Biochemist: A phenylalanine, the site's only aromatic residue, sits on a strand among leucines and acidic side chains. It belongs to an ECF-subfamily RNA polymerase sigma-70 factor from Geodermatophilus sp. DSM 45219.

The target sequence is MTAAPRALTAAEAGVLAALLTVDFPGVEALREQARTVRAAPGCECGCGTIDLHPAGGPPAGVRDRVPVEATVVGPAGEPVGLLLLFVDDGRLSALEVAPLGDLPLAMPPPDRVTDVAASDPGAVGR

The starting 64-residue minibinder is SERRAYREAMEIYYDKRREARKGNPREALRELRSRFEEMARGASPQMRQFLRRLLDRFEKRFLQ

Structure prediction before any mutation:
Amino acid sequence: MTAAPRALTAAEAGVLAALLTVDFPGVEALREQARTVRAAPGCECGCGTIDLHPAGGPPAGVRDRVPVEATVVGPAGEPVGLLLLFVDDGRLSALEVAPLGDLPLAMPPPDRVTDVAASDPGAVGR
Amino acid sequence: SERRAYREAMEIYYDKRREARKGNPREALRELRSRFEEMARGASPQMRQFLRRLLDRFEKRFLQ
């Protein structure tokens, strides 16, 4: 039994927005997709990973499957996980929360997201 | 760096996830396992655990 896609939580929406603040080729289309995107559970491990289901917006001209990534930090600023934004066929497809340690990692609040970096920083990171 | 290795593992995972949805999930799992066994050689214990967690996740999603 699969649950229907749901609205993003505030944390999920905030993290997605934070990742999409970085300029790279194709990001405007992804920002448009983000306006309508819904979430479904991405894993059964207790991690915050979600599958993404955009309802509208044009496909992005993004070549990399992971156009942007970031680090999740704990209360002392130590790295505890990775955030990876996946794009399939030009459409948002998953927001992966990958723990670096032994325990599951929930979708963090946006203020625990740091080191946001585009995979192809073309016009941005020259 | 270790961040690059984690990213590579996730990219392979999502490639095989897509293949599983289009065809034979058992074959995709065999290929995923093979790729992760290669990556696990010389990898830290933390990285090996990460790869194992991804294999478990794949199996639960597509084969159970």
């Amino acid at each position: 039994m699969t649950a229907a896609p749901r609205a993003l939580t505030a944390a999920e929406a905030g993290v997605l927005a934070a990742l999409l603040t970085v300029d790279f080729p194709g990001v405007e289309a992804l920002r448009e997709q983000a306006r309508t995107v819904r979430a479904a559970p991405g894993c059964e491990c207790g991690c915050g990973t979600i599958d993404l289901h955009p309802a509208g917006g044009p496909p992005a001209g993004v070549r990399d499957r992971v156009p942007v990534e970031a680090t999740v930090v704990g209360p002392a600023g130590e790295p505890v996980g990775l955030l990876l934004l996946f794009v399939d066929d030009g459409r948002l497809s998953a927001l992966e929360v990958a723990p670096l340690g032994d325990l599951p990692l929930a979708m963090p609040p946006p203020d625990r997201v740091t080191d946001v970096a585009a995979s192809d920083p073309g016009a941005v990171g020259r | 760096s270790e961040r690059r290795a984690y990213r590579e593992a996730m990219e392979i995972y999502y490639d095989k996830r897509r293949e599983a949805r289009k065809g034979n999930p058992r074959e995709a799992l065999r290929e995923l396992r093979s790729r992760f066994e290669e990556m696990a050689r010389g990898a830290s214990p933390q990285m090996r655990q990460f790869l194992r967690r991804l294999l478990d996740r794949f199996e639960k999603r597509f084969l159970q």

Structural biologist: Its helices 1 and 3 face the target. Nothing here is measured: the structures and every effect come from computational prediction.

Biochemist: Binder E11, in helix 1, rests against target V66. Does E11W raise predicted binding?

Structural biologist: No, it lowers it. The model cannot place this binder reliably, so new contacts are unknown. Tryptophan may be too bulky beside that loop.

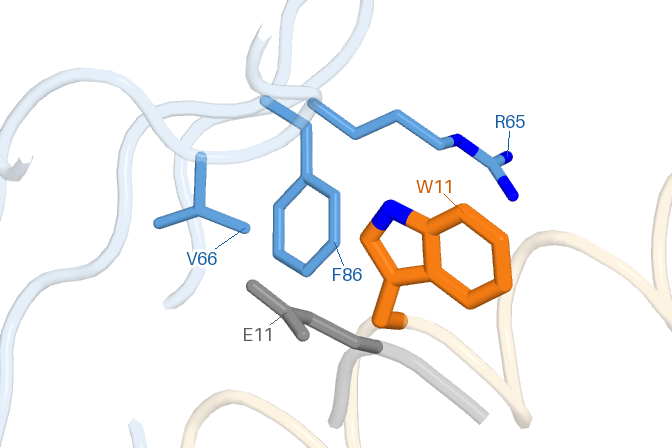
E11W near target R65, V66 and F86, with the old side chain gray, the new one orange and target residues blue. In every panel, a dashed line is a polar contact in that particular model; the discussion ignores those that don't recur across predictions.

Biochemist: Binder R17 forms a salt bridge with target D51, and R18 with target D89, though it lies near the target's positive R65. Do R17F and R18Y together tighten or loosen binding?

Structural biologist: They loosen it in the prediction, leaving the pose uncertain. Neither ring can supply the charge those aspartates pair with, but I can't separate the two changes.

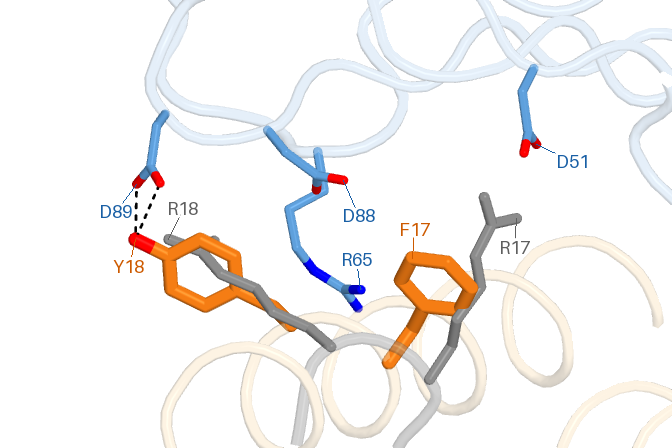
R17F and R18Y with target D51, R65, D88 and D89.

Biochemist: Binder Y6 lies against target L82 and L100, and E11 against target V66. Explain what Y6P with E11D does.

Structural biologist: The pair is predicted to impair binding, and no dependable pose emerges. Proline could disrupt helix 1, although the shorter aspartate may contribute.

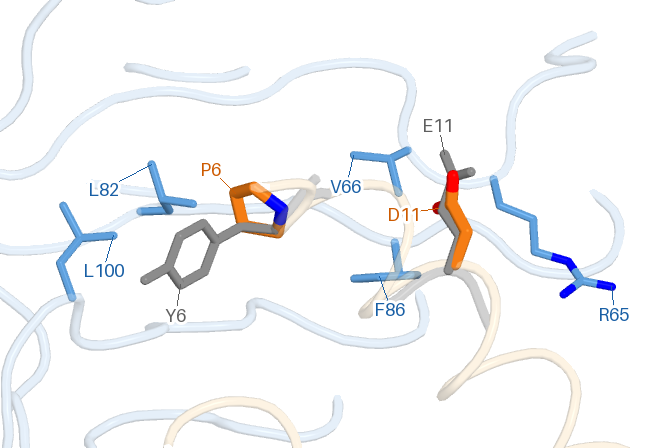
Y6P and E11D laid onto the earlier design's pose, with target R65, V66, L82, F86 and L100.

Biochemist: Does E11Y, at that same contact with target V66, raise binding?

Structural biologist: It lowers computed binding, again without a trustworthy pose. Like tryptophan, tyrosine adds bulk and removes charge, and either could matter. The starting sequence remains the working design.

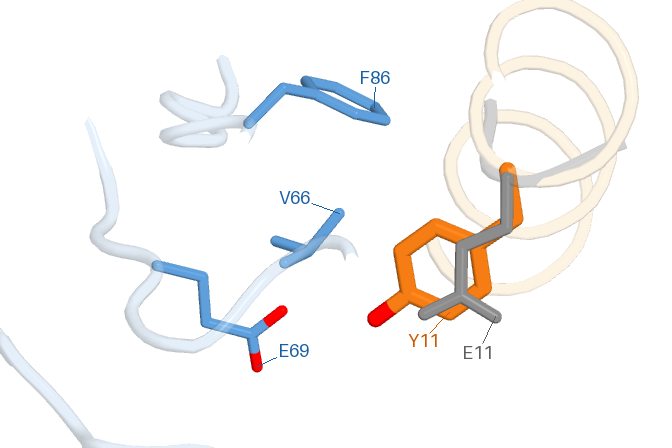
E11Y with target V66, E69 and F86.

Biochemist: Binder K16 has no lasting target contact, while Q49 in helix 3 hydrogen-bonds to target D102. With K16A and Q49R, is binding tighter or looser?

Structural biologist: Much tighter, by the look of the prediction, so this becomes the working design. A16 stays clear of the target. Binder R49 and R53 now both form salt bridges with D102, and binder R17 gains a hydrogen bond to target S93. Positive charge beside that acidic loop plausibly helps, though neither change appears alone.

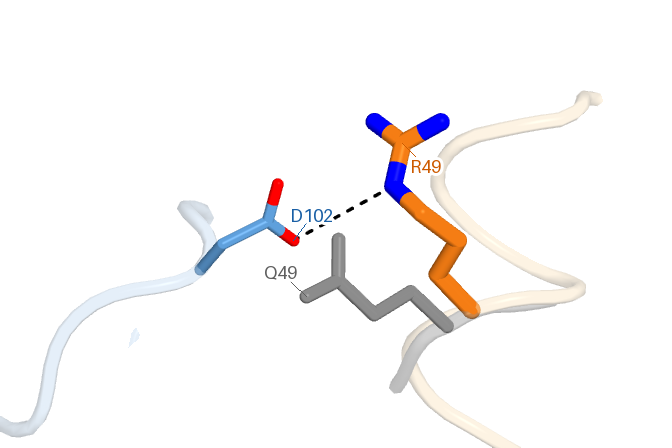
Q49R with target D102.

Biochemist: Binder M10 nestles against the target's strand residues L84, F86 and E96. What does M10L do?

Structural biologist: It enhances predicted binding and joins the working design. Leucine touches L84 and E96 but not F86 here, so the contacts don't explain the gain. Perhaps a less flexible hydrophobic side chain costs less to settle into place.

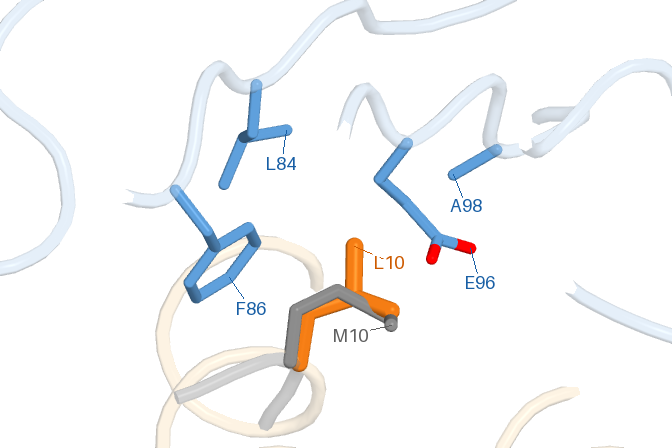
M10L with target L84, F86, E96 and A98.

Biochemist: Binder R7 now has salt bridges to target D64 and E69, touches L84 and hydrogen-bonds to S119. Say whether R7N raises binding.

Structural biologist: It doesn't; predicted binding falls steeply. Asparagine still touches L84 and hydrogen-bonds to E69, but the salt bridges and the S119 bond are gone. This acidic patch seems to need arginine's reach and charge.

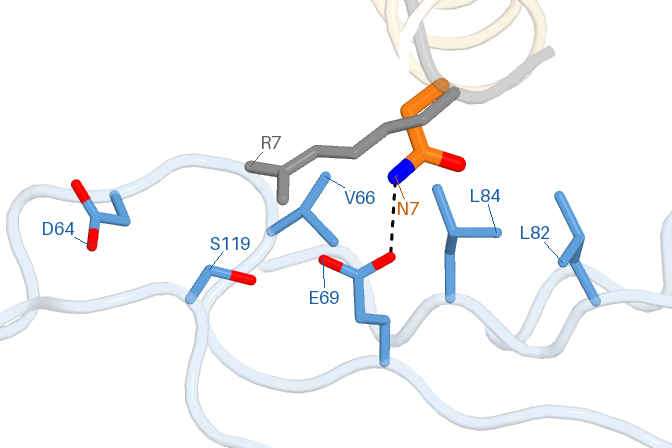
R7N with target D64, V66, E69, L82, L84 and S119.

Biochemist: Binder R53 pairs with target D102 and hydrogen-bonds to the backbone of target G101. Does R53I tighten or loosen binding?

Structural biologist: The model says it loosens it. Isoleucine makes no sustained target contact, presumably because a short nonpolar side chain has little to offer that loop.

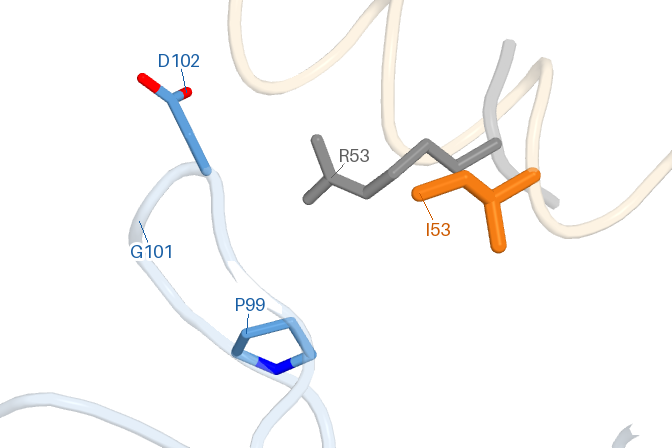
R53I with target P99, G101 and D102.

Biochemist: Binder R57 leans on target C43 and forms a salt bridge with target E96. Explain the effect of R57M.

Structural biologist: It severely impairs modelled binding. Methionine touches target C45 instead. Binder Y14 loses its hydrogen bond to E96, while binder R17 picks up a salt bridge there. R57's charge likely helps organize the interface around that glutamate.

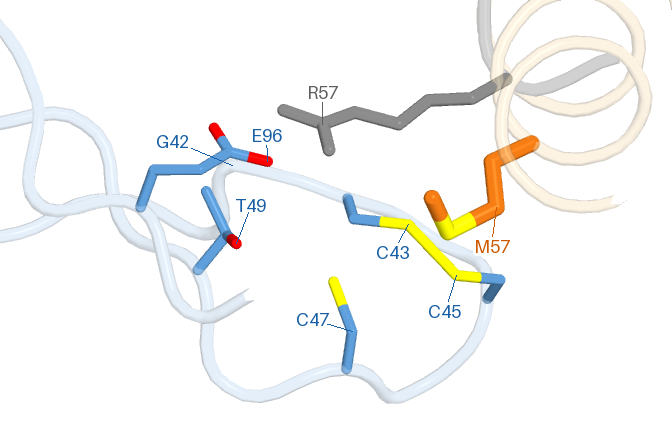
R57M with target G42, C43, C45, C47, T49 and E96.

Biochemist: Binder R7 reaches target D64, E69, L84 and S119, and binder R17 reaches target D51 and S93. Do R7V and R17Y raise binding?

Structural biologist: No, the prediction drops sharply and gives no reliable placement. Both changes remove charges facing acids. Given R7N, losing R7 might be enough, but its share is unknown.

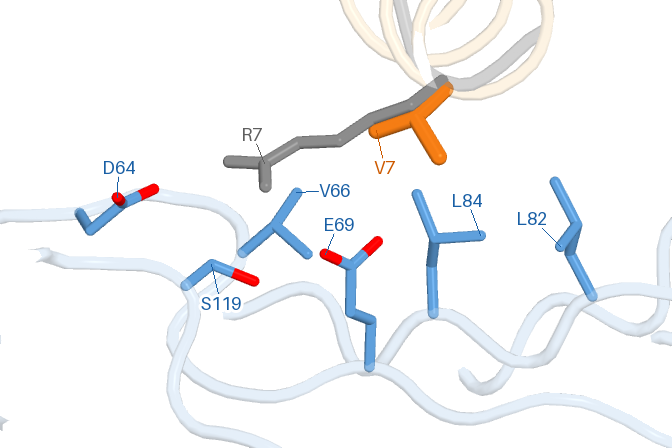
R7V laid onto the earlier design's pose, with target D64, V66, E69, L82, L84 and S119.

Biochemist: Binder Y14 covers target F86, A94 and E96, hydrogen-bonding to that glutamate. Binder R21 pairs with target D51. Is binding tighter or looser with Y14L and R21E?

Structural biologist: Far looser, as computed, and the pose is unresolved. Leucine lacks the ring and hydroxyl, and glutamate could repel D51. Either might be responsible.

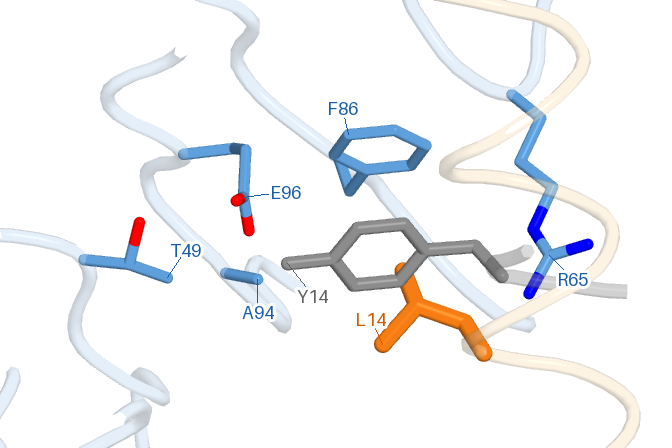
Y14L with target T49, R65, F86, A94 and E96.

Biochemist: Binder L10 contacts target L84 and E96. What does L10W do?

Structural biologist: It is expected to impair binding. Tryptophan keeps those contacts and adds target A98, but binder R3 and Y6 come away from target L82, and Y6 from target L100. The large ring may prop up the start of helix 1.

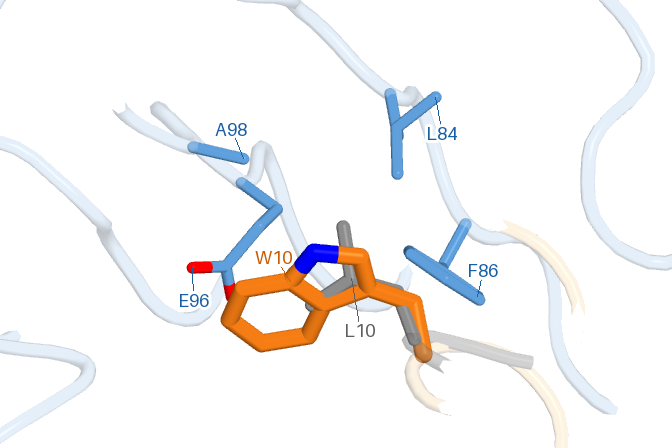
L10W with target L84, F86, E96 and A98.

Biochemist: Does R21H, at the binder's salt bridge with target D51, raise binding?

Structural biologist: It doesn't; predicted binding is about flat, and the working design keeps R21. Histidine holds no regular contact. That bridge looks dispensable, perhaps because binder R17 and R61 also pair with D51.

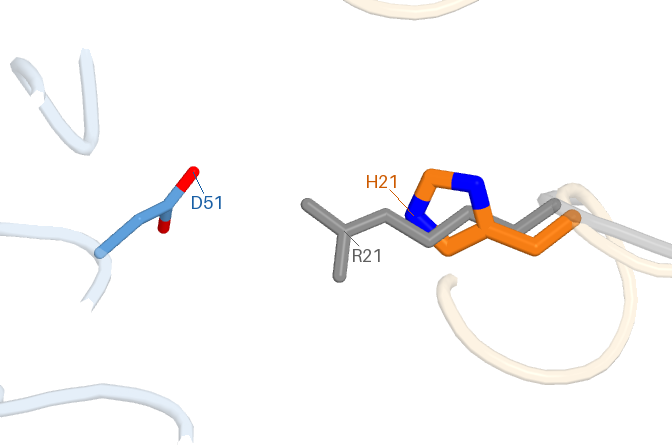
R21H with target D51.

Biochemist: Binder A5 sits off the interface. Binder Y6 touches target L82 and L100 and hydrogen-bonds to L100's backbone. Do A5E and Y6I tighten or loosen binding?

Structural biologist: They tighten it, going by the model, and both enter the working design. E5 stays off the target, I6 touches only L82, and binder L10 loses target L84, so contacts don't account for it. Isoleucine may fit more comfortably, or glutamate may stabilize the helix.

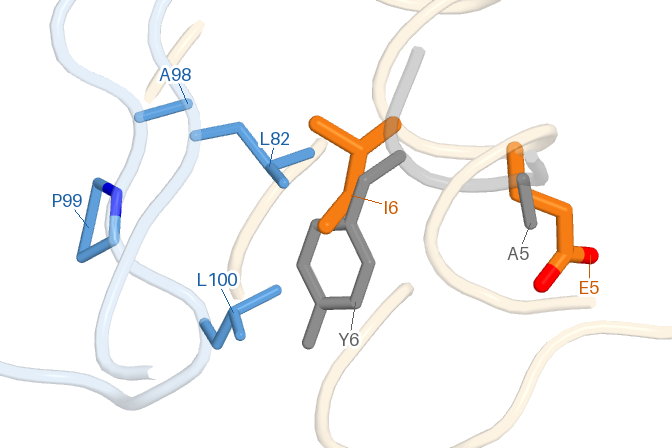
A5E and Y6I with target L82, A98, P99 and L100.

Biochemist: Binder R53 holds target G101 and D102. Binder R61 lies against target G42, hydrogen-bonds to its backbone and pairs with target D51. Explain what R53G with R61E does.

Structural biologist: Together they impair predicted binding. Neither replacement stays in contact with the target. Glycine may also weaken helix 3, and glutamate brings negative charge toward D51, but their effects can't be separated.

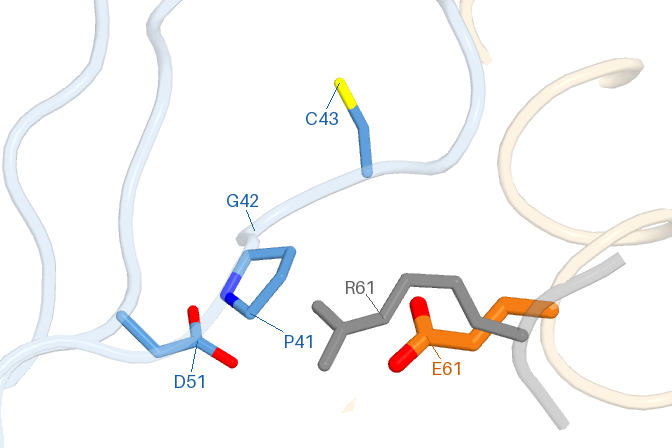
R61E with target P41, G42, C43 and D51.

Biochemist: Binder L10 now touches target F86 and E96, while binder R17 engages target D51 and S93. Do L10V and R17Q raise binding?

Structural biologist: They lower it in the model. Valine contacts L84, F86 and E96, glutamine only grazes D51, and binder R7 loses a hydrogen bond to the backbone of target V66. The missing salt bridge is a plausible cause, though valine is also a poorer helix former.

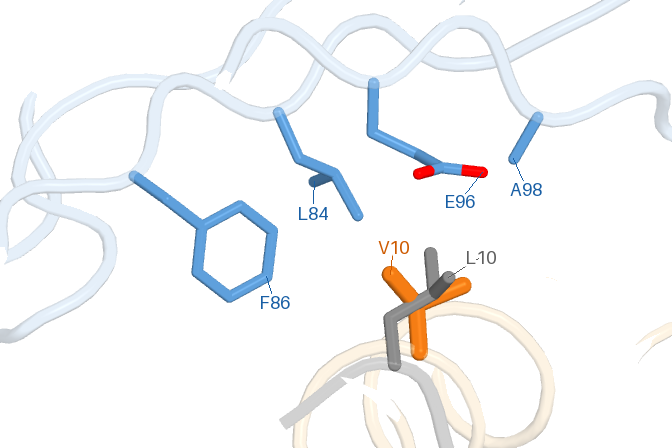
L10V with target L84, F86, E96 and A98.

Biochemist: Which design comes out best overall?

Structural biologist: The one carrying A5E, Y6I, M10L, K16A and Q49R. Its modelled interface is confident, and it is predicted to bind far better than the start.

Its sequence is SERREIREALEIYYDARREARKGNPREALRELRSRFEEMARGASPQMRRFLRRLLDRFEKRFLQ

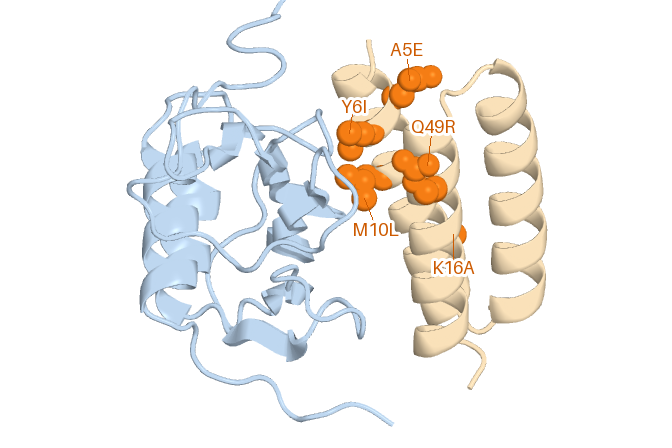
The whole final complex, target pale blue and binder pale orange, with side chains that differ from the start as orange spheres.

Biochemist: So what does this target want from a binder?

Structural biologist: The predictions favor long, positive side chains around a modest hydrophobic center. The clearest cases are binder R7 facing target D64 and E69, and binder R57 facing target E96, followed by binder R53 at target D102. Binder R49 at D102, and binder R17 and R61 at target D51, fit the pattern, though their evidence comes from paired changes. Binder R21 seems more replaceable.

In the center, the predictions favor leucine at binder position 10. Binder I6 against target L82, and binder Y14 across target F86 and E96, also look suitable, again from paired changes. They argue against tryptophan at binder position 10, aromatic replacements for binder E11, probably proline or glycine within the helices, and above all neutralizing binder R7 or R57.